The starting design was an antibody Fv set against the FDX-ACB domain of the phenylalanine--tRNA ligase beta subunit from Corynebacterium efficiens, with its heavy chain lying across the target's strands and its light chain meeting an adjoining loop. The structures here were computed, so every effect on binding is a prediction rather than a measurement.

Target: SAFPALHQDIALVVDETVPAEQVRAVVEEGAGELVETVELFDVYRSEQLGEGKKSLAFSLLFRAPDRTLTDEEANVARLAAAELAKERLGAEMR

Starting design: VH: EVQLVQSGAEVKKPGESLKISCKGSGYTFTDYYIGWVRQMPGKGLEWMGIIMPKLDFSRYSPSFQGQVTISADKSITTAYLQWSSLKASDTAMYYCARYERRLLNHTVDLWGQGTLVTVSS VL: DIVMTQTPLSSPVTLGQPASISCRSSQSLQYTDDTYVLSWLQQRPGQPPRLLIYEASNRASGVPDRFSGSGAGTDFTLKISRVEAEDVGVYYCMQTYFEPSTFGGGTKVEIK

This is the structural model for those sequences.
């Protein structure tokens, strides 16, 4: 595409037992047609997150084939991804 | 050369503010995290917290939460440790340290030279 | 917090003889089948810490082969096969798997 991409990050707290790839796939699905890539770039664990929890940070790149996206459009998609992850995997956005 | 260079030693009185710096050079600053470590005179090492410069996000040890502020300025590849009101018990050597991000936060592979902070009345 | 327990606290060693330092973590540091998130640091007198060993057994760049690390799970060992005068200092184990990152209490190596 000749149109610029918009970058967003999302951090999701999940149970340790939830595979990171499963979370990535759900985020990709929830972000919808505008998302081009979803990449995991950070995993951390702490007592503050709660026992048995981990935080996964993903980089999301959004692009449309026929226009320049607004920040609002990308944010709506990012929040939709977070909502689907919550519904399916119990993920909480941070 | 890949290095972390810290600001110079400080002599302060209780109640004064202070902001010390840690400049990273020779590498892509936003690909790594910077942690801060305290070493009280004659004592061991204590982790204070970490910053992810790319995300402008800090996390703190519970022992230091609310006691210090960790920040970064990506445009000059510099991390900061800041006190709003110093105490005598803040007298210590402070190190910044780089977390190897390519291994997802596994290794602290580079240390600054340290900044000695002396707080006395 | 993950507690890192180091022994001994002090290790006086005859020049040229081996030294062995133990570190135990309160929880497993295993990240993958073969990866343990445990580092060994050297702090020479008046100097900042320096990475010696990462992932329990890998020597950092520029570290002499007389330094070796071993262990798994919760039990780790740093060995210096033949102590030299420049090895005087305090050695720390450090875990970075959990936050806060935590350190052992340190082991002072000195020439007797």

Residues are numbered sequentially along each chain, and the binder's are marked heavy or light. At the start, heavy Y33 hydrogen-bonded to target D42, and heavy M52 rested against the same residue. Heavy L55, R101 and L104 gathered around target F41, with heavy L55 also touching target D9. Heavy R59 and light E99 lay against target Y44. Light Y97 and F98 leaned on target R45, whose backbone hydrogen-bonded to that of light E99. Off to one side, light D1 sat near target E47, which shares its negative charge.

The first trial was light Y97->L, in CDR-L3, and in a word, the prediction was neutral. Leucine lay against target R45 as tyrosine had, and light Y31 joined it there. An aromatic ring seemed dispensable at this position in this pose. The starting design remained the reference, meaning the best design so far, on which each new trial was built.

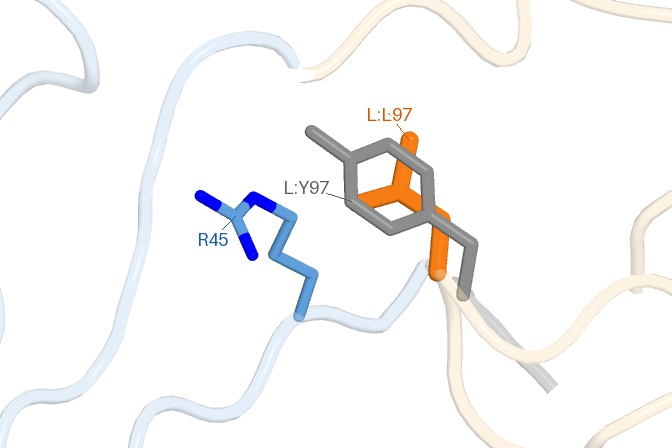
Light Y97->L beside target R45, with the old side chain in gray, the new one in orange and the target in blue. Each close-up shows one of several predicted models, with close polar atoms joined by dashes; the description keeps to bonds found in a majority of the models.

By the model's reckoning, the light Y97->R variant was a weaker binder than the reference. Tyrosine had rested on target R45, but the variant had no reliable pose from which to read new contacts. Repulsion between two arginines is a reasonable guess at the cause. The tyrosine stayed.

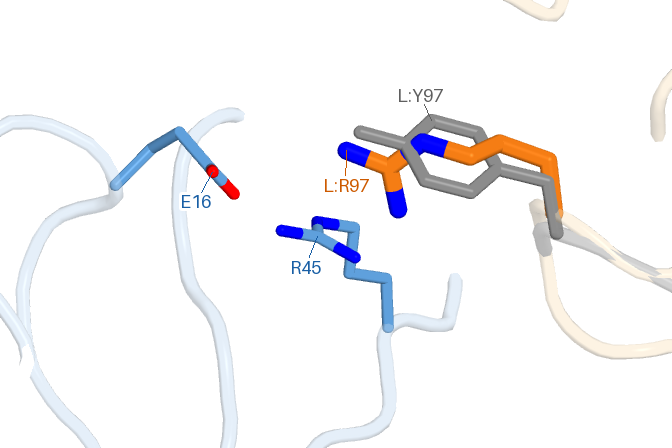
Light Y97->R laid onto the earlier design's pose, with target E16 and R45.

Next came heavy N105->I, in CDR-H3, predicted to bind far more tightly than the reference. Asparagine had only grazed target D42, and isoleucine only grazed target R45, but the pose shifted. Heavy K54 gained a salt bridge with target E39, heavy L104 a backbone hydrogen bond to target R45, and light I2 a contact with target E47. Heavy Y33 stopped packing against target D42, and heavy L55 left target D9. The benefit probably came from this reseating of the Fv. The variant became the reference.

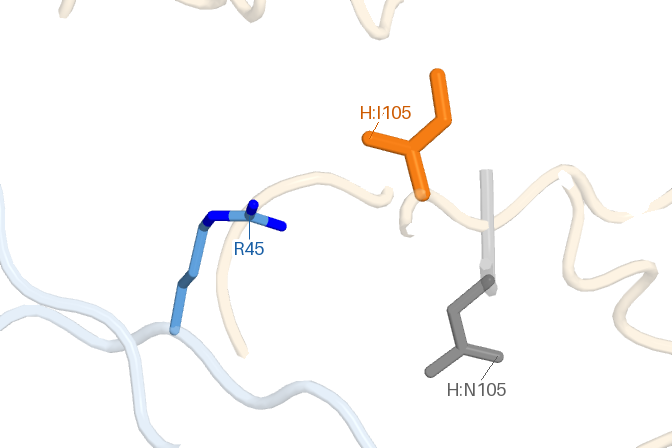
Heavy N105->I near target R45, with the old binder laid onto the new pose.

If I had to sum up the prediction for heavy Y33->F in a word, it'd be worse. This CDR-H1 tyrosine had hydrogen-bonded to target D42 and the backbone of target F41. Phenylalanine, the same ring without a hydroxyl, merely brushed both. Losing those bonds with nothing to replace them was the likely cost, and the mutation was dropped.

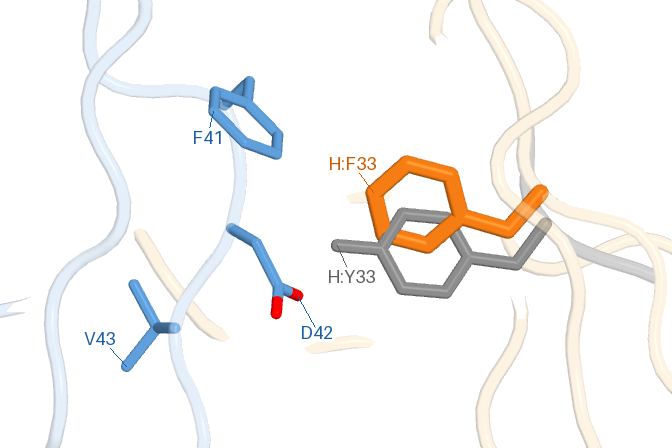
Heavy Y33->F with target F41, D42 and V43.

Heavy Y33->W and heavy H106->K together made a stronger binder than the reference, as the model saw it. Tryptophan gave up the tyrosine's hydrogen bonds and settled against target D42. In CDR-H3, where histidine had hardly reached target V43, lysine hydrogen-bonded to that residue's backbone and formed a salt bridge with target D42. Heavy F57 also met target F41. The lysine may have made up for the missing hydroxyl, though neither mutation was tested alone. Both were carried into the new reference.

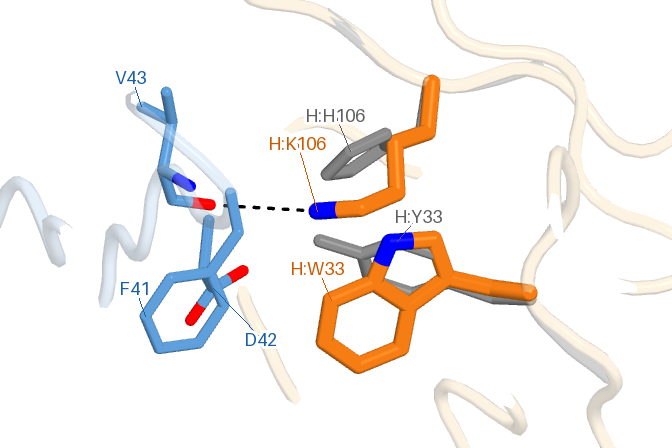
Heavy Y33->W and heavy H106->K with target F41, D42 and V43.

Heavy I105->T was flagged as probably looser than the reference in the modelling. Isoleucine's faint touch on target R45 gave way to no lasting contact. Nearby, heavy L104 left target A20, while heavy L103 moved against target L40 and F41. With both asparagine and threonine faring worse, a hydrophobic side chain here may have helped position the loop. Isoleucine was kept.

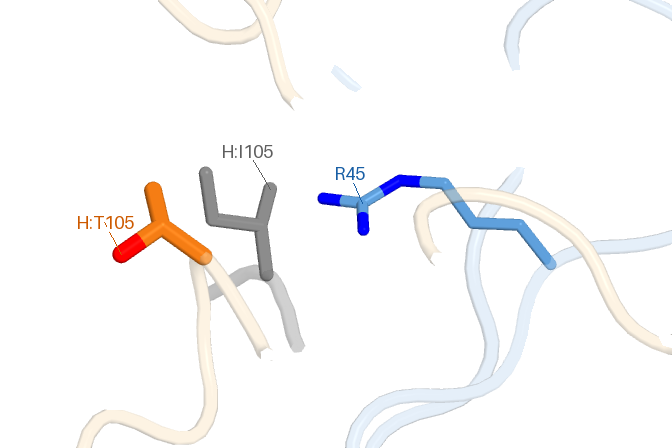
Heavy I105->T near target R45.

For heavy L55->I, in CDR-H2, the one-word prediction was worse. Both isomers rested on target F41, so the contacts did not explain the difference. Isoleucine branches closer to the backbone and may have fitted less comfortably. The reference was unchanged.

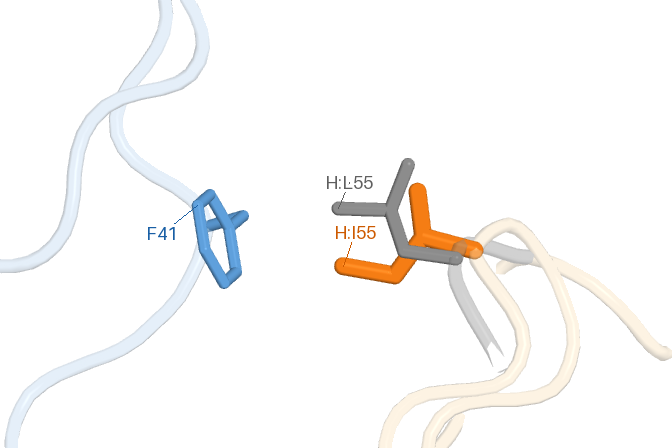
Heavy L55->I beside target F41.

The light F98->M variant was, by the model's reckoning, a far weaker binder than the reference. Methionine still lay against target R45 and S46, as phenylalanine had. Elsewhere, however, heavy L104 lost its backbone hydrogen bond to target R45, and light I2 and Q27 lost their hold on target E47. Perhaps the rigid ring braced this target loop in a way that a flexible chain could not. Phenylalanine stayed.

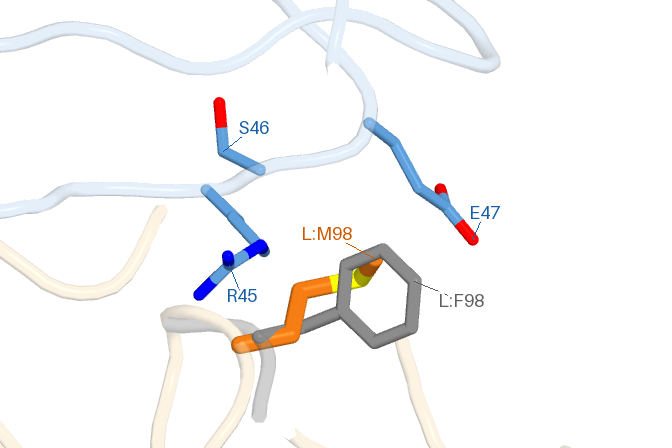
Light F98->M with target R45, S46 and E47.

Heavy K54->G came next, and was predicted to be looser than the reference. Removing this CDR-H2 side chain erased the salt bridge with target E39, leaving no steady contact. Heavy L104 also slipped off target A20 and V43 as heavy L103 met target L40 and F41. The lost charge pair probably mattered, though glycine's flexibility could have contributed. The lysine was retained.

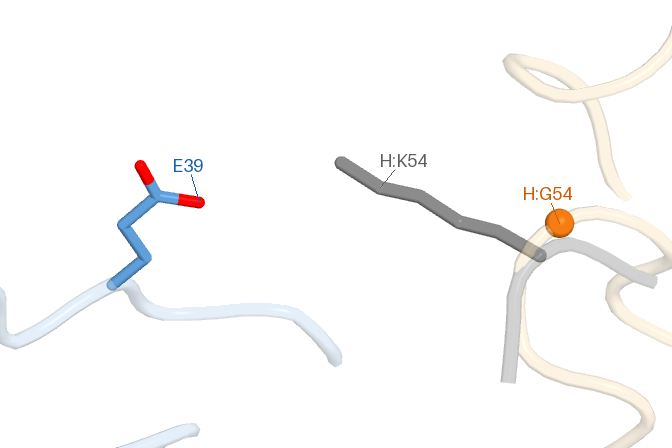
Heavy K54->G with target E39.

Summed up in a word, the forecast for heavy L55->K was better. Leucine had simply rested on target F41. Lysine preserved that contact while adding a salt bridge with target D9 and hydrogen bonds to target H7 and S59. Its hydrocarbon stem can lie along a ring while its charged tip reaches polar neighbours, a combination that plausibly put it ahead of both leucine and isoleucine. This variant became the reference.

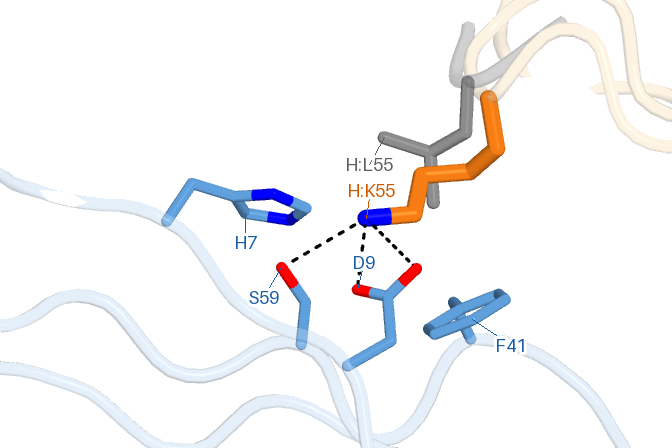
Heavy L55->K with target H7, D9, F41 and S59.

Pairing heavy W33->N with light Y97->D gave what the model judged a far weaker binder. The small asparagine lost tryptophan's contact with target D42. Aspartate gave up tyrosine's packing and hydrogen bond with target R45 and formed a salt bridge with target R78. The pose shifted, bringing heavy R101 onto target F41 but costing heavy L104 its contact with target A20 and its bond to target R45. Light I2 also left target E47. The new charge pair apparently could not offset these losses, and neither mutation was kept.

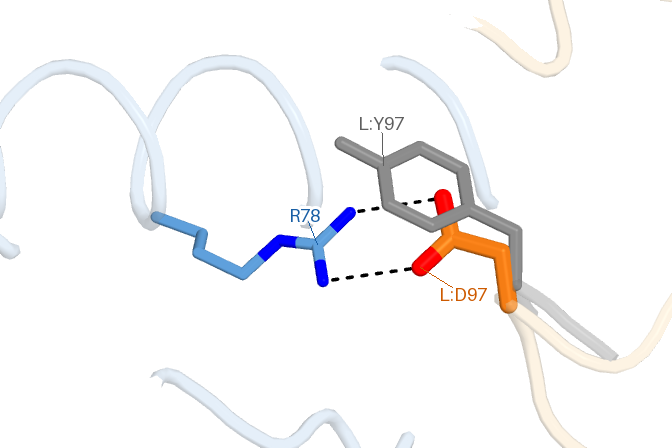
Light Y97->D with target R78, the old binder laid onto the new pose.

Heavy L104->I with light Y97->N was flagged by the model as probably far looser than the reference. Leucine had nestled against target A20 and V43 and made a backbone hydrogen bond to target R45, which the tyrosine also held. The variant could not be placed with confidence, so its contacts offered no explanation and neither mutation could be singled out. Both were discarded.

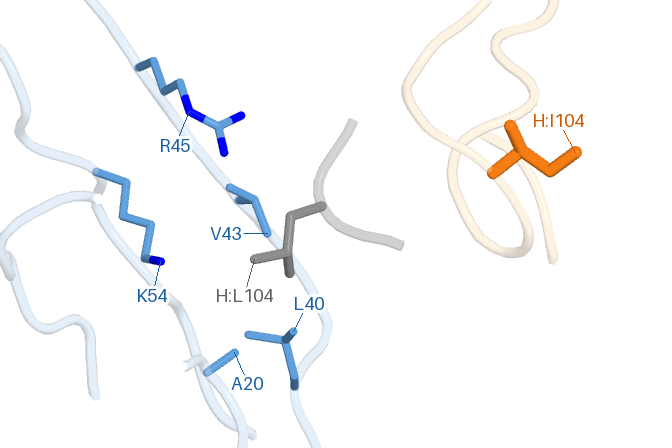
Heavy L104->I laid onto the earlier design's pose, with target A20, L40, V43, R45 and K54.

At the same positions, heavy L104->G with light Y97->L took two words to sum up: far worse, in the prediction. Glycine only skimmed target V43 and R45, with no side chain to reach target A20. Light L97 lay against target R45 without tyrosine's hydrogen bond, again joined by light Y31. Since light Y97->L alone had been neutral, suspicion fell on the glycine, although that earlier trial preceded the shift in pose. The reference stood.

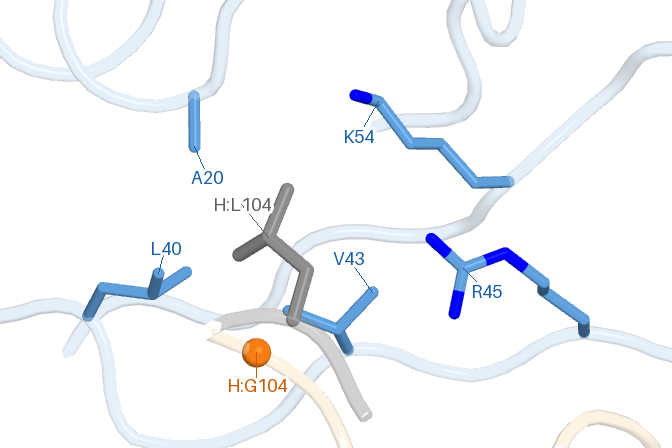
Heavy L104->G with target A20, L40, V43, R45 and K54.

The model rated light E99->W a far weaker binder than the reference. Glutamate had lain against target Y44, with its backbone bonded to that of target R45. Tryptophan instead touched target H7 and hydrogen-bonded to target D9, in a different pose altogether. A backbone bond needs no particular side chain, but the bulky ring may not have fitted the arrangement that allowed it. Glutamate stayed.

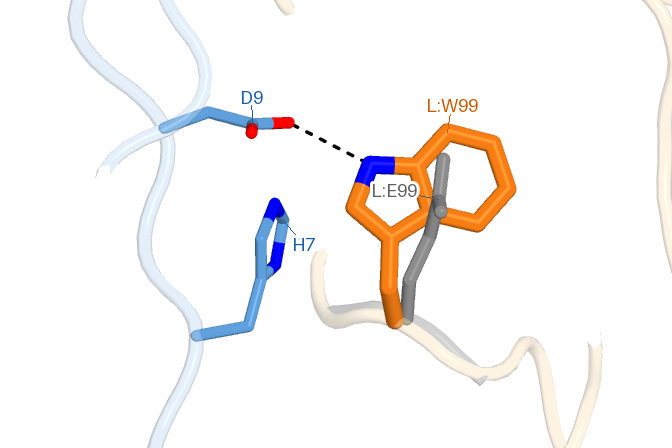
Light E99->W with target H7 and D9, the old binder laid onto the new pose.

Heavy M52->I and heavy R59->T, both in CDR-H2, were together expected to bind far more loosely than the reference. Methionine had rested on target F41, while arginine had formed a salt bridge with target D42 and lain against target Y44. No dependable pose emerged for the variant. Shorter, branched side chains might have lacked the reach, and threonine also removed a positive charge. Neither was carried forward.

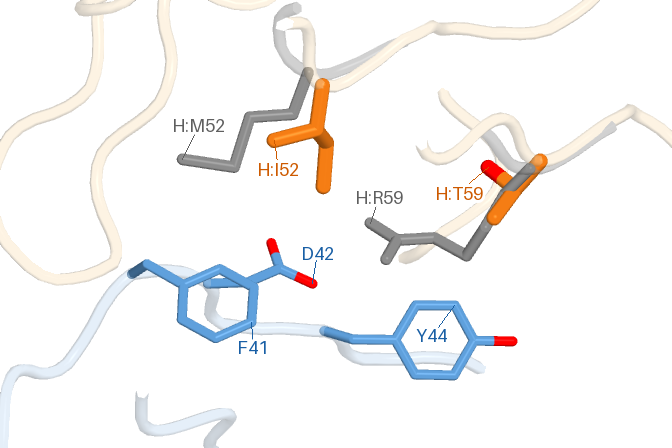
Heavy M52->I and heavy R59->T laid onto the earlier design's pose, with target F41, D42 and Y44.

If I had to sum up heavy F57->N with heavy R101->K, the computed verdict would be far worse. The original residues had only brushed target D42 and L40, respectively. Asparagine made no lasting contact, and lysine just grazed target D42. Yet the pose shifted, taking heavy R59 off target Y44 and heavy L104 off target A20 and V43. One or both of the originals may have supported neighbours that touched the target more firmly, and both were retained.

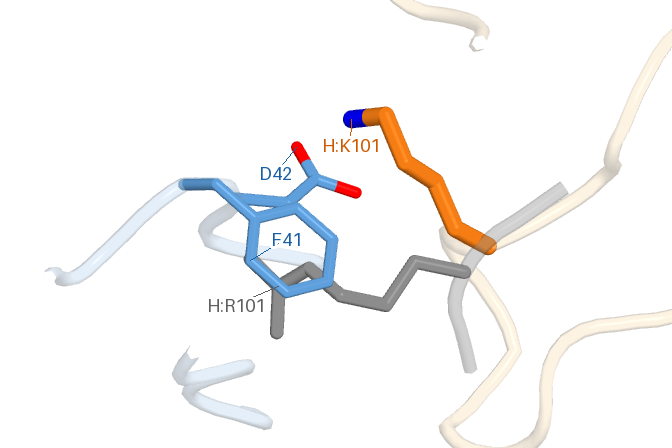
Heavy R101->K with target F41 and D42, the old binder laid onto the new pose.

Heavy F57->Y with light F98->I made a weaker binder than the reference, by the model's estimate. Tyrosine turned a glancing touch into packing against target F41 and D42, plus a hydrogen bond to the latter. Isoleucine kept phenylalanine's contacts with target R45 and S46, and heavy L103 met target L40 and F41. However, light Y97 lost its hydrogen bond to target R45, heavy L104 left target A20, and light I2 left target E47, which now had the like charge of light D1 nearby. The disturbance around the target loop echoed light F98->M, hinting at the missing ring without isolating it. The pair was dropped.

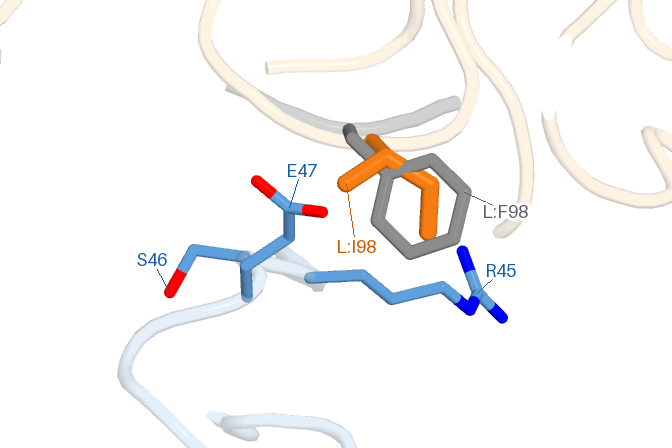
Light F98->I with target R45, S46 and E47.

The best design overall carried heavy Y33->W, L55->K, N105->I and H106->K, with the light chain unchanged. It was predicted to bind far better than the start, through a confidently modelled interface.

Final design: VH: EVQLVQSGAEVKKPGESLKISCKGSGYTFTDYWIGWVRQMPGKGLEWMGIIMPKKDFSRYSPSFQGQVTISADKSITTAYLQWSSLKASDTAMYYCARYERRLLIKTVDLWGQGTLVTVSS VL: DIVMTQTPLSSPVTLGQPASISCRSSQSLQYTDDTYVLSWLQQRPGQPPRLLIYEASNRASGVPDRFSGSGAGTDFTLKISRVEAEDVGVYYCMQTYFEPSTFGGGTKVEIK

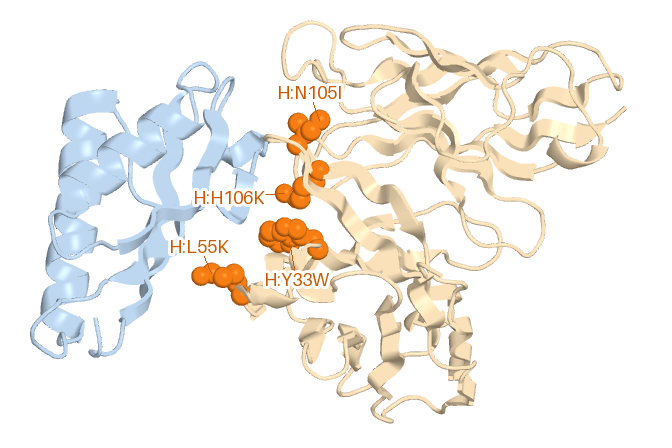
The whole final complex, with the target in pale blue, the binder in pale orange and the side chains that differ from the start as orange spheres.

Against this target, the predictions favored long, positively charged side chains facing the acidic residues of the strands. Heavy K55 paired with target D9 while lying on target F41, and heavy R59 and K106 shared target D42. Lysine also beat glycine at heavy position 54, where it could reach target E39. Hydrophobic packing accompanied those charges, with heavy M52 on target F41, heavy W33 against target D42, and heavy L104 on target A20 and V43. Heavy position 105 did best with isoleucine, despite hardly touching the target.

Along the target loop, the favored arrangement had a phenylalanine at light position 98 against target R45 and S46, backbone hydrogen bonds to target R45 from light E99 and heavy L104, and light D1, I2 and Q27 around target E47. Light position 97 suited tyrosine, and tolerated leucine in the starting pose.

The predictions argued against arginine at light position 97, tryptophan at light position 99, isoleucine at heavy position 55, and removing hydrogen bonds to target D42 without replacing them. Above all, they favored preserving the seating of heavy L104 and the light chain's hold on the target loop, since new contacts gained at their expense repeatedly failed to pay off.